The target is a helix-turn-helix type 11 domain-containing protein from Eubacteriales: MLEQIRDILLSHNGKRNPITSAEIARKIGIIEDDTHVQTRALILECAQKYKLPLAASNRGYYLISNQQEYDEYMNNLDSRSAGIEERKKIITINFKGGK

The starting binder is an antibody Fv: VH: EVKLEESGGGLVQPGGSMKLSCATSGFTWNDLNVDWVRQSPEKGLEWVAEIEAPLLGGATYYAESVKGRFTISRDDSKRRVYLQMNTLRAEDTGIYYCTGHPWDSDYLAYWGQGTLVTVSA VL: DVVMTQTPLSLPVSLGNQASISCRSSQSLLYSDGNSYLHWYLQKPGQSPKLLIYKASNRFSGVPDRFSGSGSGTDFTLKISRVEAEDLGVYFCSQSLELPITFGSGTKLEIK

Co-folded model of the target and the binder:
């Protein structure tokens, strides 16, 4: 099953050539609800096992194919991480400030 | 089963404000995009705003006709999406649907039953 | 904004017959992934819209196989091979390639 997912992902190089979790689920024959939780877990496991540079976009998964795509995706992840850290900082200040 | 349920509609005067709420369940919250779509006899179905899934960073987008007046937001702890509508105009009258779709899609997969907003003097 | 034009606006049909609805976009909906980002919705009387077909030809979960979509680029067709009473309502096409998401004006399918 992970080999099937690997072979599918290897045909989707670049941000302009994505594939959705629903399409992967259909290709490998997984029957699940529209959330595709099982399929997404397998995709992540596959990327870890086979060391694939997997990225996610609003049109699906793709393999990062060049430095520009890498920088864009890392910047997106950094922005989300910074937002989480800022929220944690605000919560800490407000809680400790109240005593 | 994915469920979306709108609330907060009603009658409001031009220039007034109103806040719509969308309760969500049955879908992984972190992976859900939510859009507001309105329907009127004059304009048909009209996309209003989107908030992207938290997985994608939660970016917001607005139709030009509502930009600067409407704000879409979310409350992760309550699994609700809101549409704050300010400076309402008669042309904002319609049925407002909360819609949802997976983070990696852009077709509007799930629809609530809608809430009526009437902007009238 | 991408303009979506549906024809016909009203489509009377006898039960059991085929129905065909056309949708044209003001610009190509074809993306670099080979998909056309055109979707079909059905709004039954008194209900909210429901997704039928996504990306031109893919049936959404629970949609009967008598519904089929075809087309690419700018010209799209929804076909219902044997119309049943439950198929009555207003059909909308929609594009999601570019924001704002835009909809056609609808085609009302009704019994002849």
């Amino acid at each position: 099953m992970l080999e099937q997912i690997r072979d599918i992902l290897l045909s989707h190089n670049g941000k302009r050539n994505p594939i959705t979790s629903a399409e992967i689920a259909r290709k490998i024959g997984i029957i699940e609800d529209d959330t595709h939780v099982q399929t997404r877990a397998l995709i992540l496991e596959c990327a870890q096992k086979y060391k694939l540079p997997l990225a996610a976009s609003n049109r699906g998964y793709y393999l990062i194919s060049n430095q520009q795509e890498y920088d864009e995706y890392m910047n997106n992840l950094d922005s989300r991480s910074a937002g989480i850290e800022e929220r944690k900082k605000i919560i800490t200040i407000n809680f400790k400030g109240g005593k | 089963e994915v469920k979306l349920e709108e609330s907060g509609g009603g009658l409001v005067q031009p220039g007034g404000s109103m806040k719509l709420s969308c309760a969500t369940s049955g879908f992984t919250w972190n992976d859900l995009n939510v859009d507001w779509v309105r329907q009127s006899p004059e304009k048909g179905l009209e996309w209003v705003a989107e908030i992207e899934a938290p997985l994608l960073g939660g970016a917001t987008y607005y139709a030009e006709s509502v930009k600067g007046r409407f704000t879409i937001s979310r409350d992760d702890s309550k699994r609700r999406v809101y549409l704050q509508m300010n400076t309402l105009r008669a042309e904002d009258t319609g049925i407002y649907y909360c819609t949802g779709h997976p983070w990696d899609s852009d077709y509007l997969a799930y629809w609530g039953q809608g809430t009526l907003v009437t902007v009238s003097a | 904004d991408v303009v979506m034009t549906q024809t016909p606006l009203s489509l009377p049909v006898s039960l059991g017959n085929q129905a065909s609805i056309s949708c044209r976009s003001s610009q190509s909906l074809l993306y670099s992934d080979g998909n056309s980002y055109l979707h079909w919705y059905l709004q039954k009387p008194g209900q909210s819209p429901k997704l039928l077909i996504y990306k031109a030809s893919n049936r959404f979960s629970g949609v009967p196989d008598r519904f089929s979509g075809s087309g690419s680029g700018t010209d799209f067709t929804l076909k219902i091979s044997r119309v049943e009473a439950e198929d009555l309502g207003v059909y909308f096409c929609s594009q999601s390639l570019e924001l704002p998401i835009t909809f056609g004006s609808g085609t009302k399918l009704e019994i002849k």

The site combines loops around Arg16, Asp34 and Arg59 with helical Ser21, Arg40 and Arg80 and strand residues Ala56 and Tyr61. Binder residues are marked VH or VL and numbered sequentially along each chain; unmarked residues are the target's.

All structures and binding outcomes here are predicted, and none is measured. Each candidate is compared with the reference, the best design so far.

## Candidate 1

What happens to binding with VH Leu56→Phe / VL Tyr37→Phe? VH Leu56, in CDR-H2, rests against Ser57 and Asn58, while VL Tyr37, in CDR-L1, lies against Arg59.

Predicted binding deteriorates, and no reliable pose emerges. The added bulk in VH or the missing hydroxyl in VL could be responsible.

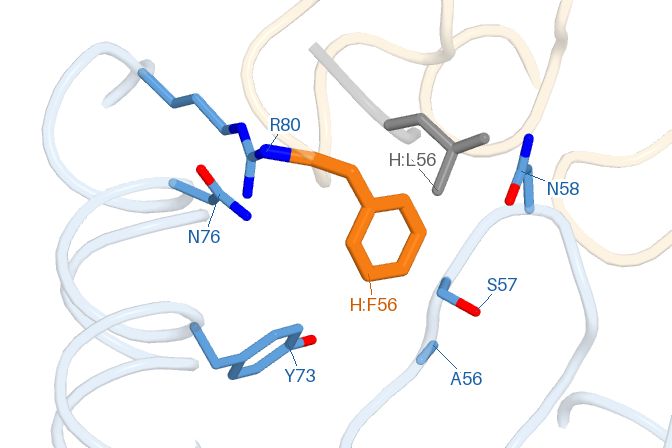
VH Leu56→Phe near Ser57 and Asn58, with the old side chain gray, the new one orange and target residues blue. Here and below, any dashes link polar atoms that lie close in one sampled model; the text goes by what most predictions agree on, which may be fewer bonds.

## Candidate 2

How does VH Asp31→Asn / VL Tyr37→Asn / VL Leu97→Val affect recognition? VH Asp31, in CDR-H1, forms a salt bridge with Arg40. VL Tyr37 touches Arg59, to which VL Leu97 in CDR-L3 makes a backbone hydrogen bond.

Modelled recognition suffers, and the binder's placement becomes uncertain. Removing both a charge and an aromatic ring may weaken the hold on both arginines.

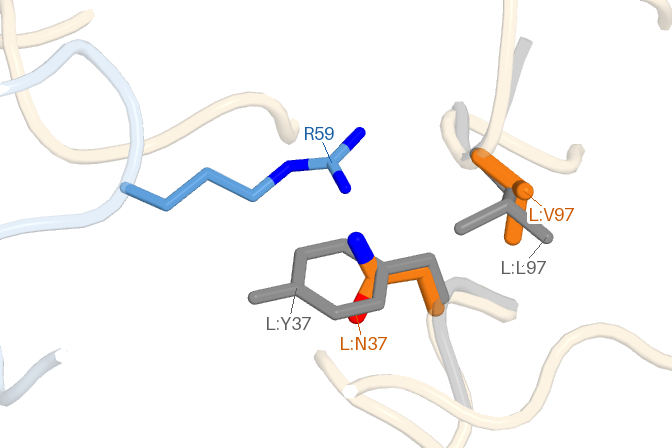
VL Leu97→Val / VL Tyr37→Asn beside Arg59, overlaid on the reference pose.

## Candidate 3

Is VH Asp31→Asn / VL Ser96→Ala an upgrade or a downgrade? VH Asp31 pairs with Arg40, and VL Ser96 has a backbone hydrogen bond with Arg59.

A predicted downgrade, without a dependable pose. Alanine can still make backbone bonds, but asparagine cannot form a salt bridge, so the lost charge is the likelier suspect.

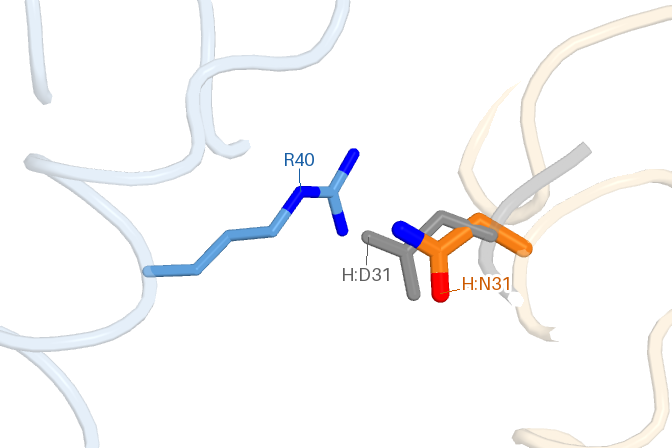
VH Asp31→Asn beside Arg40.

## Candidate 4

Could VH Asp31→Ser / VL Ser32→Arg boost affinity? Besides the Arg40 salt bridge, this involves VL Ser32, which nestles against Arg16 and hydrogen-bonds to its backbone and side chain.

No, predicted affinity falls, and the pose is unresolved. Dropping an acid beside one arginine and adding a positive charge beside another may both hurt.

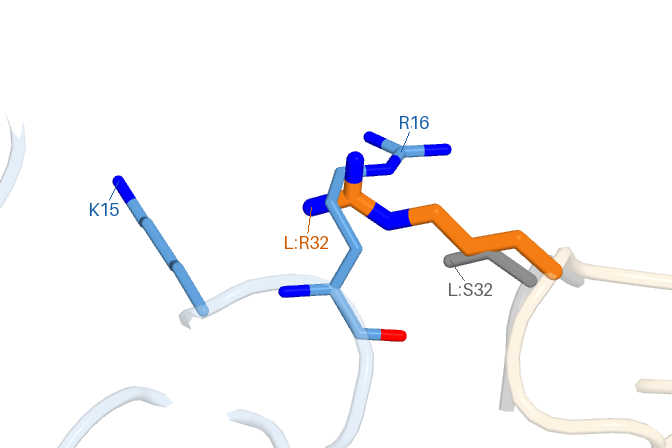
VL Ser32→Arg near Lys15 and Arg16, overlaid on the reference pose.

## Candidate 5

Is VH Leu55→Glu / VL Phe60→Leu a stronger binder? VH Leu55 has a backbone hydrogen bond with Arg80, and VL Phe60, in CDR-L2, grazes Asp34.

No, it is predicted to be about equivalent, so the reference stays. VH Glu55 keeps the backbone bond, and VL Leu60 settles against Asp34. VH Pro54 gains a backbone bond to Arg80, VH Leu56 meets Ala56 and VH Pro102 meets Thr35, but VH Tyr110 loses its hydrogen bond to Asp34. These shifts may cancel.

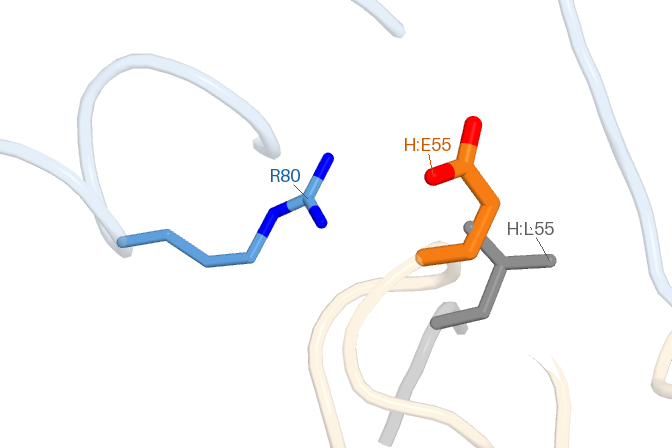
VH Leu55→Glu beside Arg80.

## Candidate 6

What is the net effect of VH Pro102→His / VL Ser96→Asp? VH Pro102, in CDR-H3, only brushes Asp34, and VL Ser96 has its backbone bond with Arg59.

A net loss in computed binding, with no trustworthy pose. An acid near Arg59 sounds attractive, but either replacement could disturb the shape of its loop.

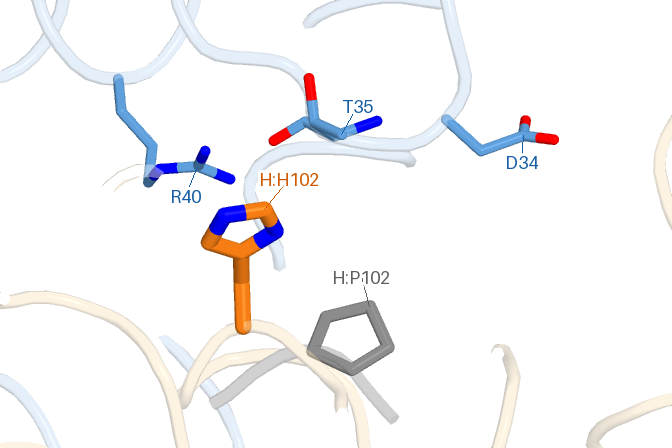
VH Pro102→His near Asp34, Thr35 and Arg40.

## Candidate 7

What happens with VH Gly57→Ala / VH Ser105→Arg / VL Tyr37→Ser? VH Gly57 skims Arg80, VH Ser105 skims Asn58, and VL Tyr37 leans on Arg59.

Binding probably deteriorates, and the model finds no convincing arrangement. Losing the ring against Arg59 could contribute, as could another positive charge facing this arginine-rich site.

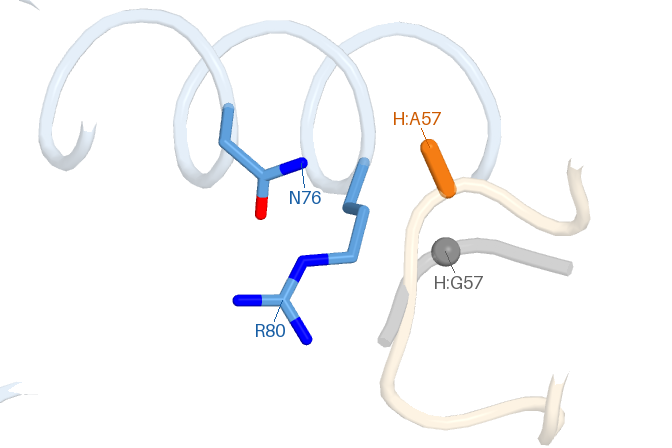
VH Gly57→Ala near Asn76 and Arg80, overlaid on the reference pose.

## Candidate 8

How is recognition affected by VH Asp106→Pro / VL Leu97→Tyr? Both old residues engage Arg59, VH Asp106 through a salt bridge and VL Leu97 through a backbone bond.

Predicted recognition improves, and this becomes the reference. VL Tyr97 keeps the bond, while VH Pro106 gives up the bridge and just grazes Asn58. VH Leu56 gains contact with Ala56, and VH Tyr110 stops resting on Asp34. The contacts don't explain the gain, though proline might usefully stiffen CDR-H3.

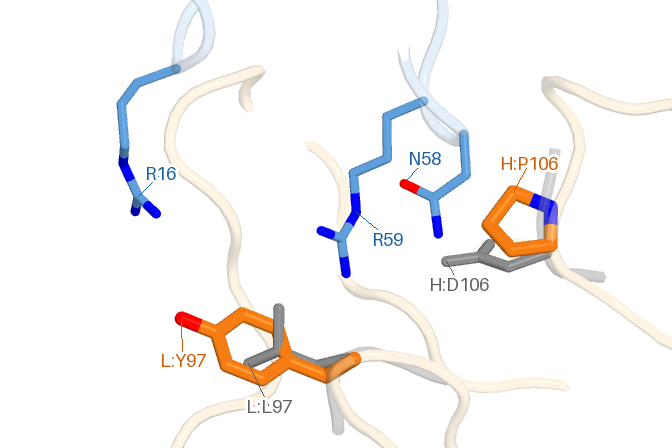
VL Leu97→Tyr / VH Asp106→Pro near Arg16, Asn58 and Arg59.

## Candidate 9

Upgrade or downgrade: VH Thr28→Asp / VH Asn30→Asp / VH Pro102→Ala? VH Thr28 sits against Thr35, VH Asn30 has no lasting contact, and VH Pro102 brushes Asp34.

Neither; the prediction is a sideways move, and the reference stands. VH Asp28 touches Val37 and forms a salt bridge with Arg40, while the other two make no stable contact. A second acid may add little where VH Asp31 already serves Arg40.

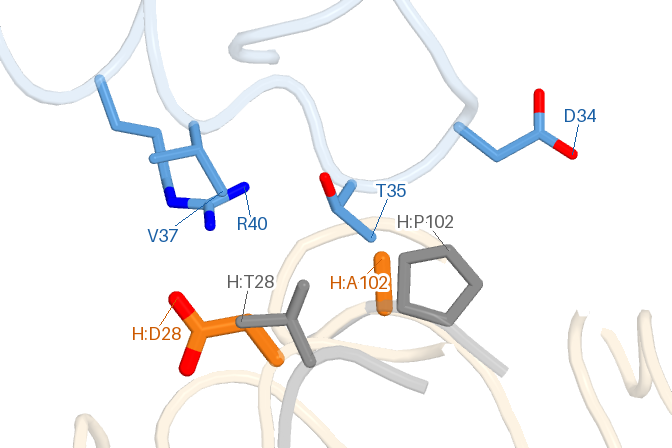
VH Thr28→Asp / VH Pro102→Ala near Asp34, Thr35, Val37 and Arg40.

## Candidate 10

Could VH Leu55→Phe / VL Asn35→His / VL Ser36→Asn raise affinity? VH Leu55 has its backbone bond with Arg80, and neither CDR-L1 residue holds a consistent contact.

Yes, predicted affinity rises, and all three carry forward. VH Phe55 keeps the bond and adds packing against Ala56, VL His35 hydrogen-bonds to Glu23, and VL Asn36 stays clear. Either the nonpolar contact or the new bond could account for the gain.

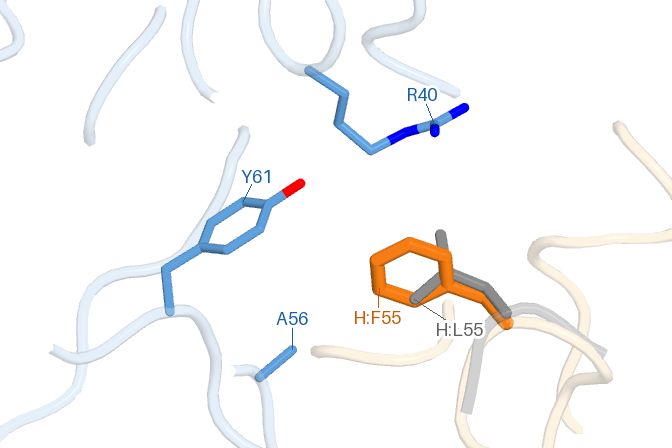
VH Leu55→Phe near Arg40, Ala56 and Tyr61.

## Candidate 11

Does VH Glu52→Ala / VH Ser105→Phe bind more strongly than the reference? VH Glu52 has no persistent contact, and VH Ser105 lightly touches Asn58.

No, it is predicted to be weaker. VH Ala52 remains out of contact, and VH Phe105 presses on Asp34. VH Phe55 reaches Leu44 and Tyr61 but loses its Arg80 bond, VH Asp104 gains a salt bridge with Arg40, and VH Phe27 leaves Thr35. The new contacts seem to come at the expense of a better fit.

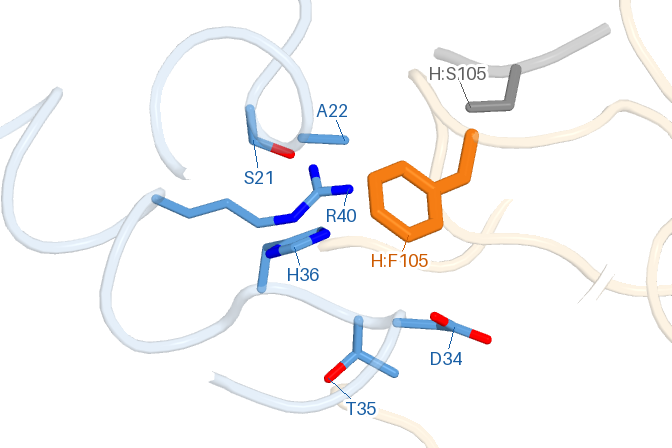
VH Ser105→Phe near Asp34, Thr35 and Arg40.

## Candidate 12

What is the net effect of VH Ala53→Ser / VH Pro54→Gln? In CDR-H2, VH Ala53 makes no regular contact and VH Pro54 just reaches Arg80.

A predicted net gain, giving a new reference. VH Ser53 stays off the target, while VH Gln54 makes a backbone hydrogen bond with Arg80. Releasing proline's constraint may let the loop settle better, although proline manages this bond in candidate 5.

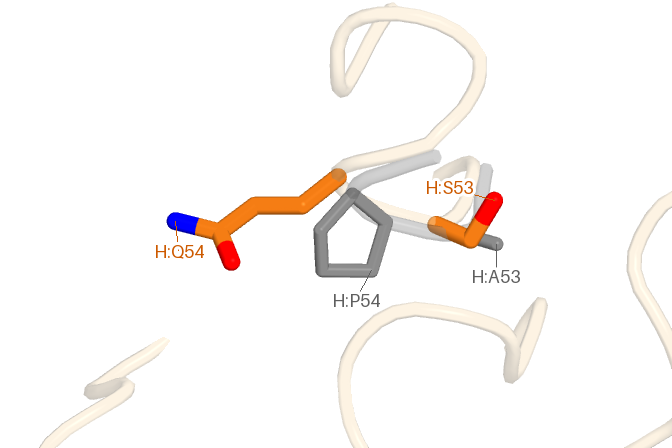
VH Pro54→Gln / VH Ala53→Ser, with no target residue close enough to be drawn.

## Candidate 13

What happens to binding with VH Thr28→Ser / VH Asp104→Glu? VH Thr28 now only skims Thr35. VH Asp104 lies against Thr20 and hydrogen-bonds to the backbone and side chain of Ser21.

Binding probably improves, and both replacements are kept. VH Ser28 still skims Thr35. VH Glu104 retains the old contacts, packs against Ser21 and adds a bond to the Ala22 backbone, while VH Tyr110 loses its Asp34 bond. The longer acid plausibly reaches the exposed backbone amides at the start of this helix better.

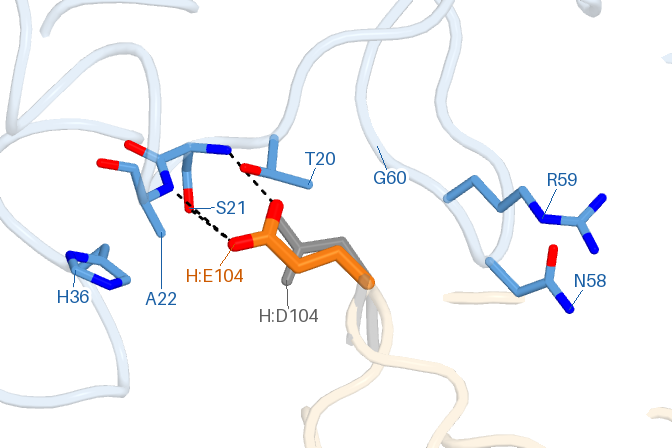
VH Asp104→Glu near Thr20, Ser21 and Ala22.

## Candidate 14

What does VH Gly57→Arg / VH Tyr110→Ser / VL Tyr37→Arg do to recognition? VH Gly57 grazes Arg80, VH Tyr110 grazes Asp34, and VL Tyr37 rests on Arg59.

Predicted recognition suffers badly, and no credible pose remains. Two new arginines, each beside a target arginine, suggest charge repulsion, and two aromatic rings disappear as well.

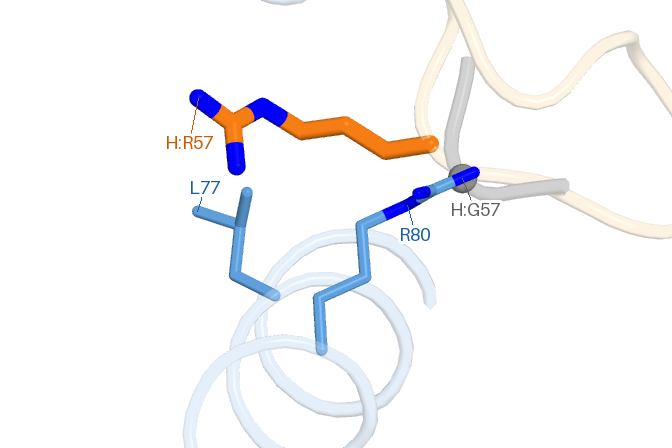
VH Gly57→Arg near Leu77 and Arg80.

## Candidate 15

Is VH Phe27→Asp / VL Tyr37→Leu an upgrade or a downgrade? VH Phe27 covers Asp34 and Thr35, and VL Tyr37 flanks Arg59.

A large predicted downgrade, with the pose in doubt. The new acid may repel Asp34, and leucine lacks the flat aromatic face that suits an arginine.

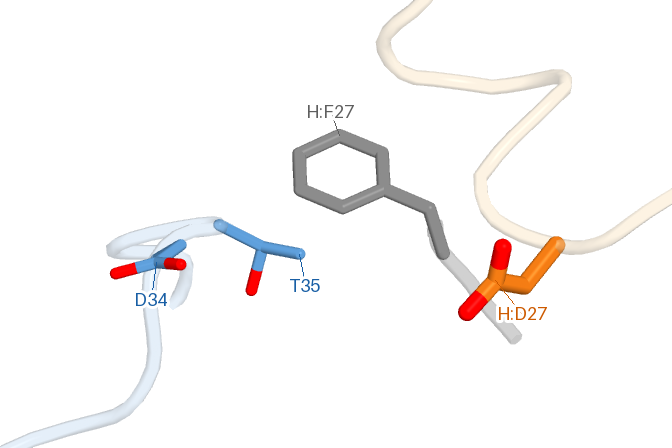
VH Phe27→Asp near Asp34 and Thr35.

## Candidate 16

Could VH Glu104→Ser / VL Tyr31→Asn boost affinity? VH Glu104 grips the stretch from Thr20 to Ala22, while VL Tyr31 lies against Arg16, Pro18 and Arg59.

No, predicted affinity drops sharply, and the binder cannot be placed reliably. Both side chains shrink, probably giving up hydrogen bonds on one side and broad packing on the other.

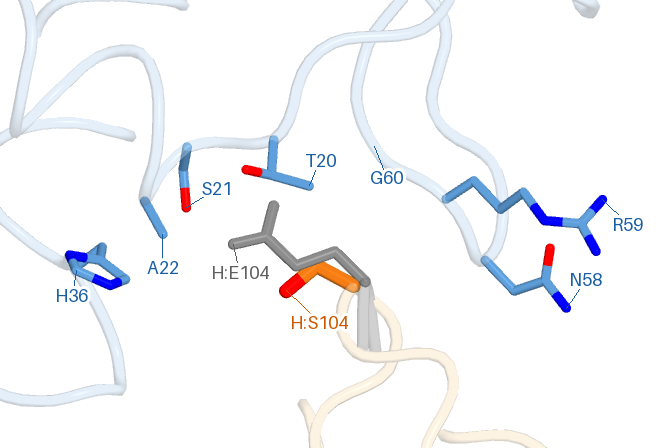
VH Glu104→Ser near Thr20, Ser21 and Ala22, overlaid on the reference pose.

## What the target wants

The best design is candidate 13, which also carries the replacements from candidates 8, 10 and 12: VH: EVKLEESGGGLVQPGGSMKLSCATSGFSWNDLNVDWVRQSPEKGLEWVAEIESQFLGGATYYAESVKGRFTISRDDSKRRVYLQMNTLRAEDTGIYYCTGHPWESPYLAYWGQGTLVTVSA VL: DVVMTQTPLSLPVSLGNQASISCRSSQSLLYSDGHNYLHWYLQKPGQSPKLLIYKASNRFSGVPDRFSGSGSGTDFTLKISRVEAEDLGVYFCSQSYELPITFGSGTKLEIK

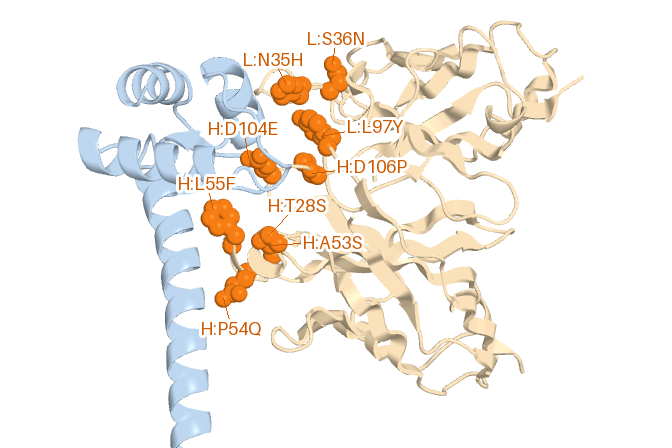
The final complex, with the target pale blue, the binder pale orange and side chains that differ from the start as orange spheres.

Its predicted binding is far better than the starting design's, with moderate confidence in the interface. Replacements always come in groups, so individual credit remains an inference.

The predictions favor acids in specific places: VH Asp31 against Arg40, and VH Glu104 at Ser21 and Ala22. Other salt bridges matter less, since VH Asp106 can go and VH Asp28 brings no evident benefit.

They also favor aromatic packing, with VH Phe27 on Asp34 and Thr35, VH Phe55 on Ala56, and VL Tyr31 and VL Tyr37 against Arg59. VH Trp103, never varied, spans Arg40, Ala56, Ser57, Gly60 and Tyr61. VH Leu56 fits along Ala56 to Asn58, and small VL Ser32 suits Arg16. Backbone bonds complete the interface, linking VH Gln54 and VH Phe55 to Arg80, and VL Ser96 and VL Tyr97 to Arg59.

The predictions argue against adding arginines near the target's own, enlarging VH Gly57 or VH Ser105, and shrinking the side chains that carry the interface. Every candidate that neutralizes VH Asp31 or replaces VL Tyr37, even with phenylalanine, is predicted to bind worse.